# Substitutions in a minibinder against an Aequorivita ester cyclase

The target is an ester cyclase from Aequorivita.

Target sequence: MVDLNISYLERKIIMSKERNIQAQETFGDAVNSGNLENIRGVVSENVKDHDPAEIQGKGAQGFIDFFSMMRKAFPDFKVDVKHMVTDEENVSFAYTASGTHKGNFMGISPTGKSFQVRGMQISRFEDGKLIERWGSTDELGILKQLGFDPTS

Starting binder sequence: SIEGLSSYVQLIIKRLNDSGVDASVLSADLIALFERYAKGKPVPDEDKGEAFRLLDELSARFPDNEFVQELVASHRRMVKNNEPIRFGPI

The two are predicted to dock like this:
Amino acid sequence: MVDLNISYLERKIIMSKERNIQAQETFGDAVNSGNLENIRGVVSENVKDHDPAEIQGKGAQGFIDFFSMMRKAFPDFKVDVKHMVTDEENVSFAYTASGTHKGNFMGISPTGKSFQVRGMQISRFEDGKLIERWGSTDELGILKQLGFDPTS
Amino acid sequence: SIEGLSSYVQLIIKRLNDSGVDASVLSADLIALFERYAKGKPVPDEDKGEAFRLLDELSARFPDNEFVQELVASHRRMVKNNEPIRFGPI
Repeated sequence: MVDLNISYLERKIIMSKERNIQAQETFGDAVNSGNLENIRGVVSENVKDHDPAEIQGKGAQGFIDFFSMMRKAFPDFKVDVKHMVTDEENVSFAYTASGTHKGNFMGISPTGKSFQVRGMQISRFEDGKLIERWGSTDELGILKQLGFDPTS
Repeated sequence: SIEGLSSYVQLIIKRLNDSGVDASVLSADLIALFERYAKGKPVPDEDKGEAFRLLDELSARFPDNEFVQELVASHRRMVKNNEPIRFGPI
């Protein structure tokens, strides 16, 4: 006899994954559109960022401030997800980040050059809210493509 | 001039003010240190002693201010290890 509790648990797991995928997409859409206040709806007040920007603020406001700074330097800044893997609480993805250097970036005057780099992220969610993230992006590639090579 | 400050230092100032610390506490030498990191230029070995002194002085003035302690710890790490600033969540 198939237990209704087993079928219920299977459906709950599917809905959890779908909710977390939607939350990650909401975050990405906020970044790509510049509607950065939408980040608040998908980030836990207790979120842990393992790979923050230098002096990144806490919680959703920290992400909002960071992406606001990025979009001032790169008004066309865009994150394009290329591949996604999920489980019950995690959304992991590979992406391409791109932008054209039209504003001041980290003390570097606009060069007019563009960048396109690979990044990877693991986002852990609870109830459709980001509670933990790890990420790595080709930051040296950004600098090199903008005409600055800190290794030389 | 203040209007000549990098976006990185302007963010530091915003976060100091949000934490209840008037950014006027930043000496010209501290501002120059932060501007060096904004430009991706680690502190030369001969200047590290002074960099640590400036950072430790700021830390001691605001021992209970969470942001000041974070700011100092972050820049002490970068001075010690010759690291650039991190770009964070892209």

All structures and outcomes here are computed predictions, plausible but untested by experiment.

## F87L

The binder's loop residue Phe87, which becomes leucine, lies against target Phe105, Met106, Glu139 and Leu143, and its backbone hydrogen-bonds to Glu139.

The result is a large predicted gain, and the mutant becomes the running best. Leu87 keeps Phe105 and the bond to Glu139, while binder Pro89 and Ile90 newly reach target Phe67 and Met70, respectively. The smaller side chain probably lets the binder's tail settle better against these nonpolar residues.

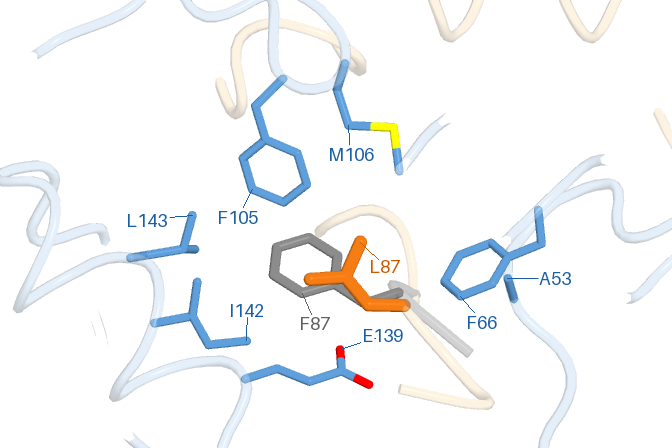
F87L, with the old side chain in gray, the new one in orange, and target residues, including Phe105, Met106 and Glu139, in blue. Dashes in these pictures mark polar contacts in a single prediction; a bond that most other predictions lack is treated as absent in the text.

## R15F

In the binder's first helix, Arg15 hydrogen-bonds to the backbone of target Ile55 and Gln56 and touches Gly57. This mutant puts phenylalanine there.

Predicted affinity falls. The ring rests against the same stretch of target loop but cannot form those hydrogen bonds, suggesting that this backbone is better served by a polar partner.

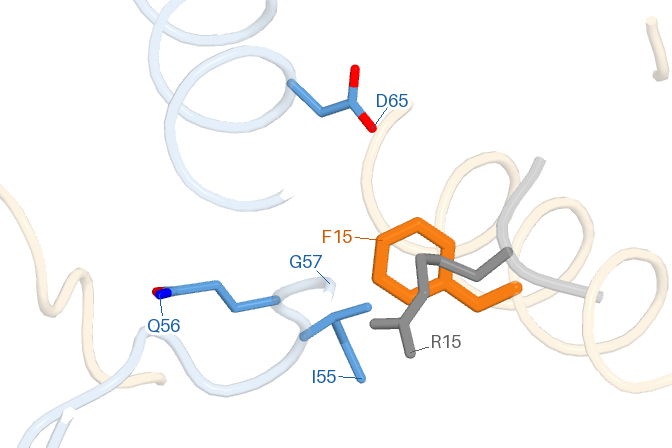
R15F beside target Ile55, Gln56 and Gly57.

## G40F

Phenylalanine replaces Gly40, a binder loop residue with no consistent contact with the target.

The mutant is expected to be a stronger binder, and G40F joins F87L in the running best. The new ring meets target Phe105, Met106, Ile108, Leu143 and Phe148. The likely benefit is burial of a hydrophobic patch that glycine has no side chain to cover.

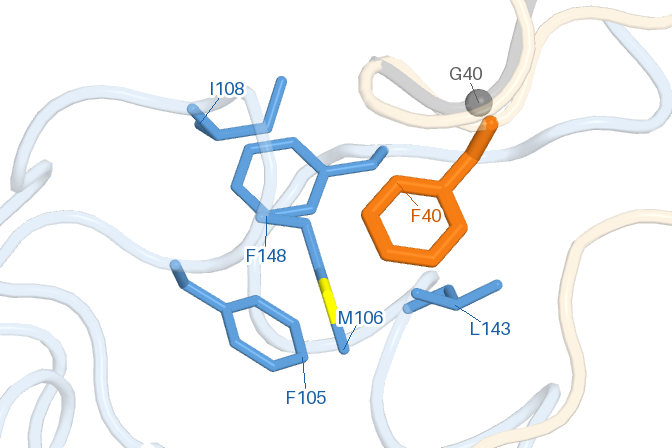
G40F among target Phe105, Met106, Ile108, Leu143 and Phe148.

## Y8A

Tyr8, in the binder's first helix, touches target Glu54, Ile55 and Met106. The substitution trims it to alanine.

A large predicted loss follows. Ala8 retains only Met106, and hydrogen bonds from binder Ser7 and Ala38 to the backbone of target Met106 and Gly107 disappear. Tyrosine appears to bridge separate target loops and steady its neighbours, a job beyond the reach of a methyl group.

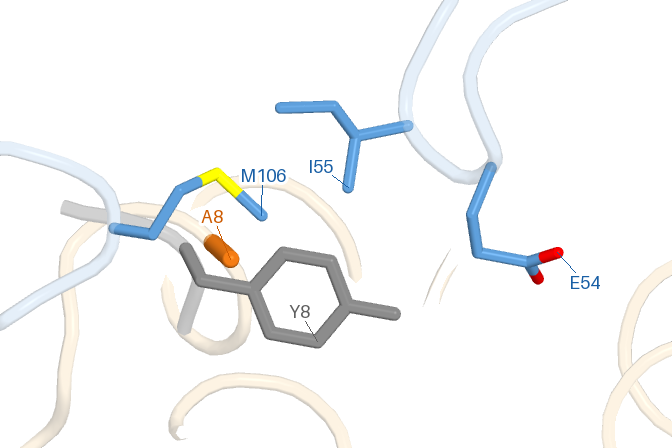
Y8A with target Glu54, Ile55 and Met106.

## Y8W

The same binder tyrosine, set against target Glu54, Ile55 and Met106, now becomes tryptophan.

Predicted affinity is essentially unchanged, and the running best keeps tyrosine. Trp8 spans the same partners, with some contacts gained and others lost elsewhere. Another large aromatic side chain bearing a polar group seems an adequate stand-in.

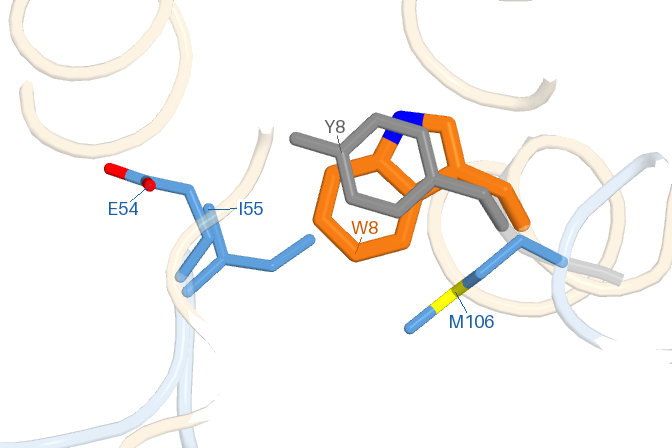
Y8W with target Glu54, Ile55 and Met106.

## H75Y and L87M

His75, in the binder's fourth helix, only grazes target Ile55 and becomes tyrosine. Binder Leu87, which touches target Phe105, Glu139 and Ile142, becomes methionine.

This mutant is expected to be a much weaker binder. Tyr75 finds no lasting partner, and Met87 trades Ile142 for Leu143. Binder Phe40, Phe67 and Pro89 also lose contacts. The interface may be shifting as a whole, but neither substitution can be singled out as the cause.

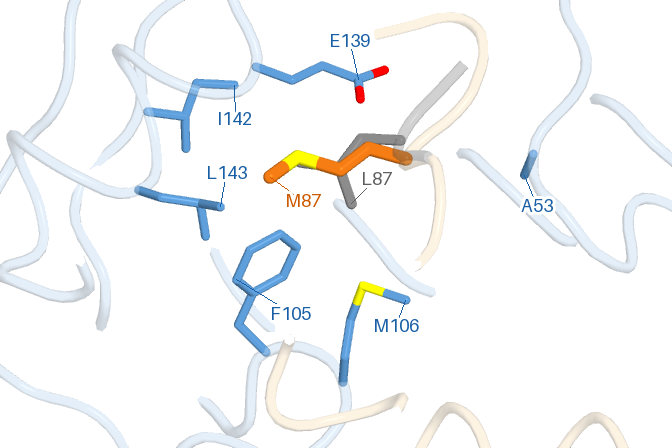
L87M near target Phe105, Glu139, Ile142 and Leu143.

## R15S and I85P

Serine replaces binder Arg15, which bonds to the backbone of target Ile55 and Gln56. Proline replaces the binder's loop residue Ile85, which lies against target Glu54 and Met106.

Predicted affinity rises, and both substitutions enter the running best. Ser15 hydrogen-bonds to the backbone of target Ile55 and Gly57, while Pro85 keeps Met106. Binder Ser7 gains target Met69, and binder Leu11 gains target Asp65 and Phe66, although polar links from binder Ser74, Arg77 and Arg86 to target Glu54 are lost. Serine may let the first helix approach more closely, and proline may stiffen the tail; their contributions cannot be separated.

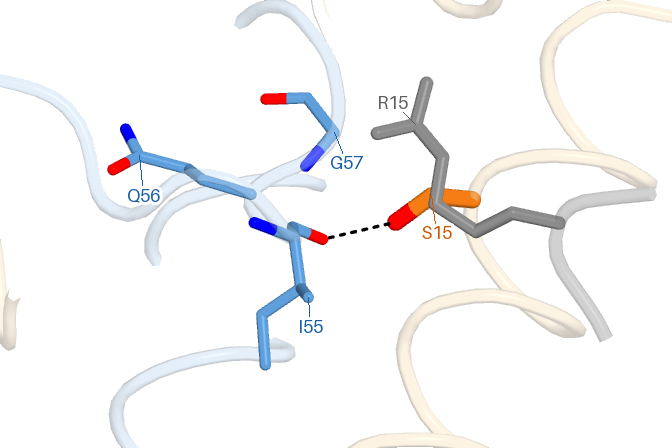
R15S beside target Ile55, Gln56 and Gly57.

## P89F

Near the end of the binder's tail, Pro89 nestles against target Gln56, Phe63, Phe66 and Phe67. Here it becomes phenylalanine.

The outcome is a predicted loss. Phe89 reaches target Phe66, Met70, Phe77, Ala97, Thr137 and Ile142, but binder Ile90 loses Phe66. The ring probably competes for space that its neighbour already fills, so the added hydrophobic surface does not pay.

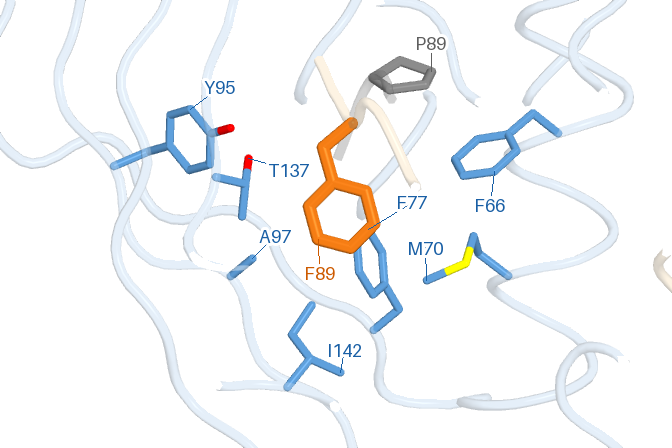
P89F among target Phe66, Met70, Phe77 and Ile142.

## P85K

Lysine takes the place of binder Pro85, a loop residue touching target Met106.

The mutant is expected to be a weaker binder. Lys85 still touches Met106, but binder Phe40 loses both that residue and target Phe105. A flexible, charged residue may disturb this hydrophobic cluster, or the tail may miss the restraint of proline.

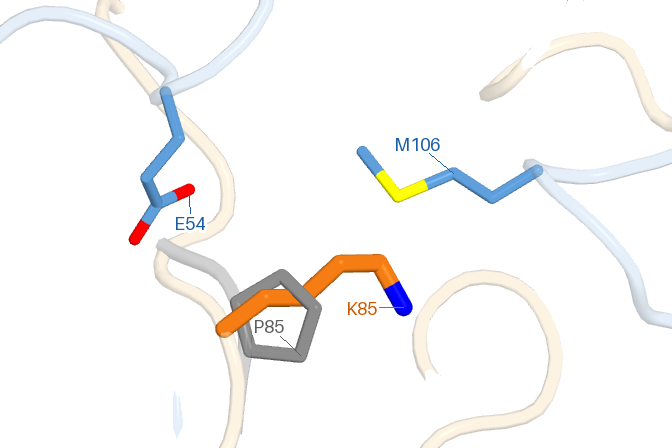
P85K near target Glu54 and Met106.

## Y8F

In the running best, binder Tyr8 rests on target Ile55 and Met106. Phenylalanine removes only its hydroxyl group.

Predicted affinity falls sharply. Phe8 keeps both partners and adds target Glu54, so its own contacts do not explain the result. Elsewhere, binder Ser15 loses its bond to target Gly57, and binder Leu11 leaves target Phe66. Since tryptophan is tolerated, the position may need a large ring with a hydrogen-bond donor, though no target partner for that donor is evident.

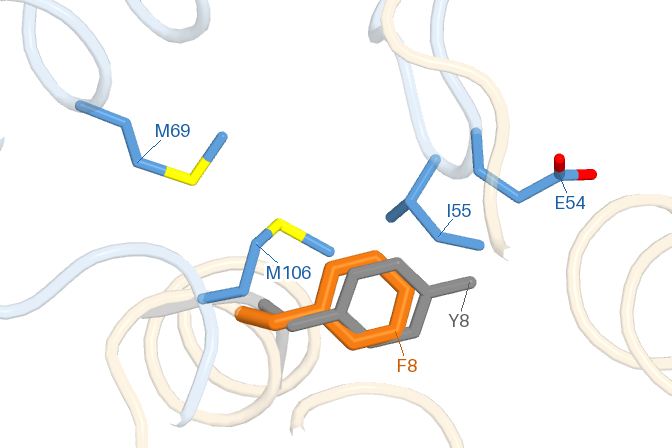
Y8F with target Glu54, Ile55, Met69 and Met106.

## A38Y

Ala38, in the binder's second helix, shares a backbone hydrogen bond with target Gly107. The substitution enlarges it to tyrosine.

The predicted loss is large. Tyr38 touches target Met106 and bonds to its backbone, but the Gly107 bond is gone, and binder Ser7 and Tyr8 lose their hold on Met106. The bulky ring seems to displace a closely fitted arrangement around this loop.

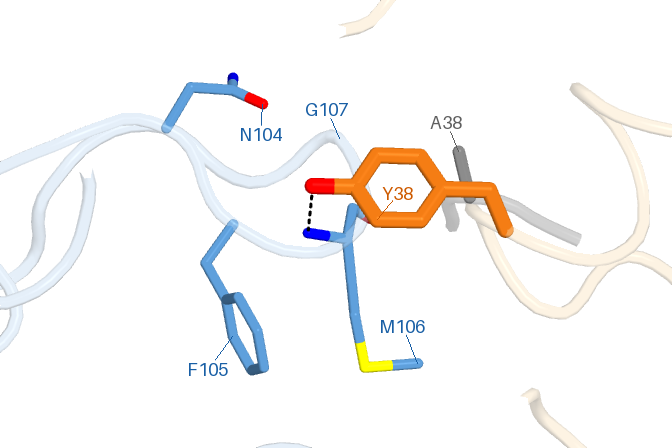
A38Y beside target Asn104, Phe105, Met106 and Gly107.

## F40N and R86A

Binder Phe40, which covers target Phe105, Met106, Ile108 and Leu143, becomes asparagine. Arg86 in the binder's tail, which leans on target Glu54 and bonds to it through the backbone, becomes alanine.

Together they bring a predicted loss. Asn40 makes no persistent contact, and Ala86 keeps only the backbone bond. Uncovering the hydrophobic patch is a likely cause, in line with G40F, but removing the arginine may also contribute.

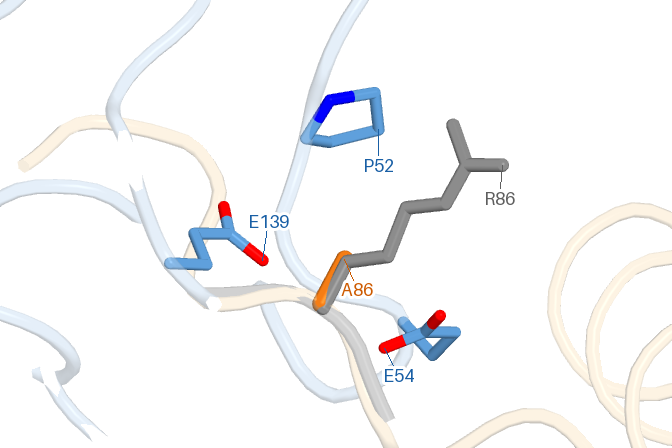
R86A near target Pro52, Glu54 and Glu139.

## P89A

Alanine replaces binder Pro89, whose ring touches target Gln56, Phe63, Phe66 and Phe67.

Predicted affinity holds about level, and proline stays in the running best. The backbone of Ala89 hydrogen-bonds to target Asp51, Tyr95, Gln121 and Thr137, and the binder's polar links to target Glu54 return. These interactions plausibly offset the lost aromatic contacts.

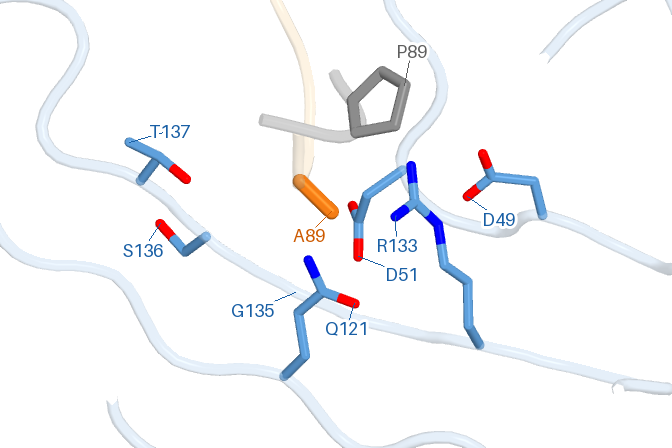
P89A among target Asp51, Gln121, Gly135 and Thr137.

## K14R

Lys14, in the binder's first helix, forms a salt bridge with target Asp65. Arginine offers the same charge on a broader, flatter group.

Predicted affinity falls. Arg14 keeps both the contact and the salt bridge, so the contacts leave this result unexplained.

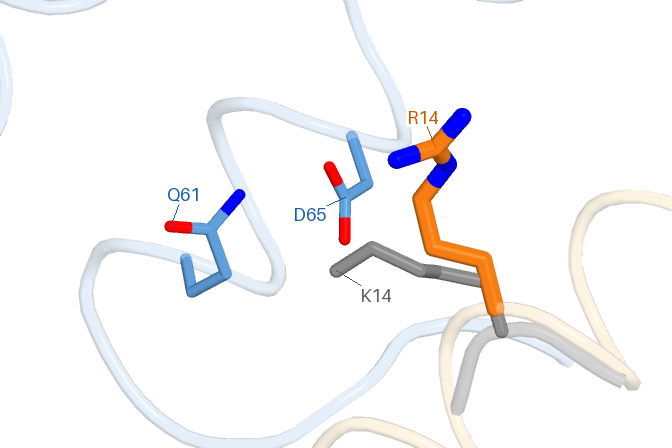
K14R beside target Gln61 and Asp65.

## P89E

This mutant puts glutamate at binder Pro89, next to target Gln56, Phe63, Phe66 and Phe67.

It is expected to be a far weaker binder. The prediction does not settle on a reliable arrangement, so no new contacts can be assigned. A reasonable inference is that stripping water from a carboxylate costs too much in these largely aromatic surroundings.

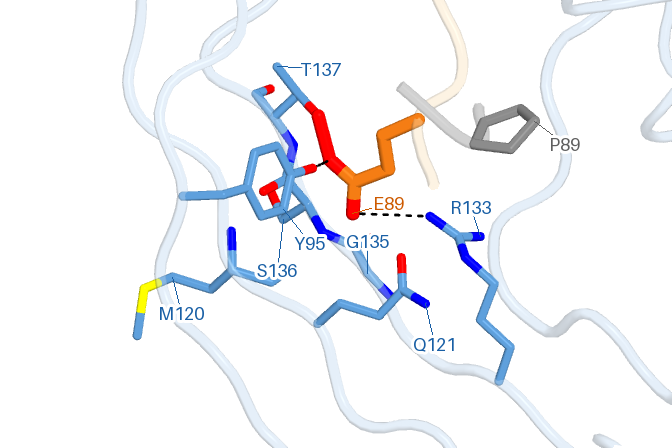
P89E with target Tyr95, Gln121, Arg133 and Thr137.

## S74E and G88Y

Ser74, in the binder's fourth helix, touches target Glu54 and becomes glutamate. Gly88 in the binder's tail, whose backbone bonds to target Glu139, becomes tyrosine.

The pair gives a large predicted loss. Glu74 brings its negative charge close to that of Glu54. Tyr88 loses the backbone bond and only brushes the target, while binder Pro89 and Ile90 give up aromatic contacts. Charge repulsion, a displaced tail or both could be responsible.

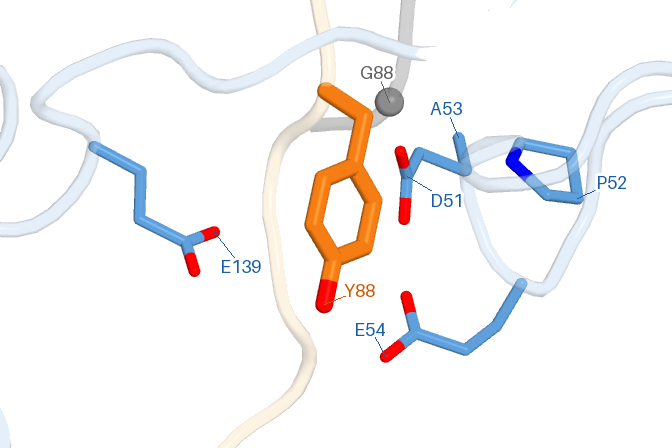
G88Y near target Asp51, Ala53, Glu54 and Glu139.

## P89T and I90E

Threonine replaces binder Pro89, beside target Gln56, Phe63, Phe66 and Phe67. Glutamate replaces the binder's terminal Ile90, which touches target Phe66, Met70 and Phe77 and bonds through its backbone to Tyr95 and Thr137.

Predicted affinity falls steeply. Thr89 keeps Phe66 and bonds to Thr137, while Glu90 abandons the isoleucine's partners for target Phe27. Exchanging a hydrophobic anchor for a charge is probably costly, although the threonine's share is unknown.

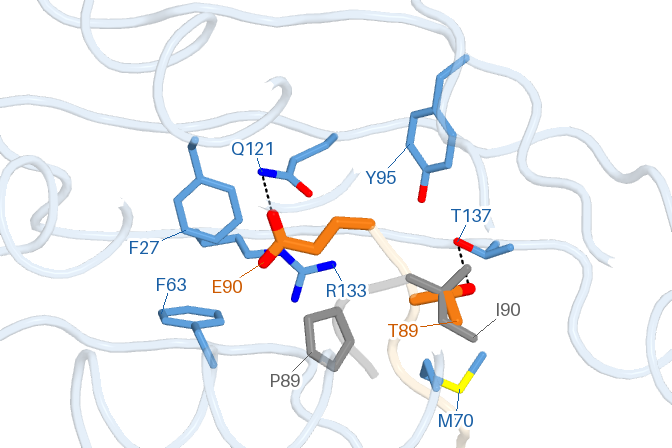
P89T and I90E among target Phe27, Phe63, Met70, Tyr95 and Thr137.

## The design with F87L, G40F, R15S and I85P

The best design overall carries these four substitutions and is expected to be a much stronger binder than the starting one.

Final binder sequence: SIEGLSSYVQLIIKSLNDSGVDASVLSADLIALFERYAKFKPVPDEDKGEAFRLLDELSARFPDNEFVQELVASHRRMVKNNEPPRLGPI

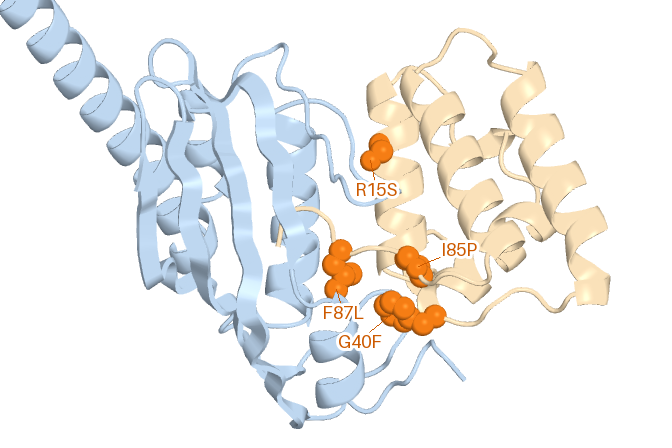
The final complex, with the target in pale blue, the binder in pale orange, and the side chains that differ from the start as orange spheres.

## What the target wants from a binder

The predictions favor hydrophobic side chains sized to their sites. Binder Phe40 covers the target patch around Phe105, Met106 and Ile108, whereas position 87 does better with leucine than with phenylalanine. Binder Pro89 and Ile90 fit the target surface around Phe66, Met70 and Phe77, with alanine an acceptable alternative at 89. The backbone of binder Leu87 and Gly88 holds target Glu139, and proline is preferred to lysine at 85.

Along the binder's first helix, they favor tyrosine or tryptophan at 8, lysine at 14 opposite target Asp65, and a side chain at 15 that can hydrogen-bond to the target backbone around Ile55. In the second helix, a small residue at 38 suits the close approach to target Gly107.

The predictions disfavor phenylalanine or alanine at 8, arginine at 14, aromatic bulk at 15, 38 or 89, and negative charge at 89. With less certainty, because the evidence comes from paired substitutions, they also argue against glutamate at 74 or 90, asparagine at 40, methionine at 87 and tyrosine at 75 or 88. Added bulk seems to help where it covers unused hydrophobic surface, and to hurt where it displaces a well-placed neighbour.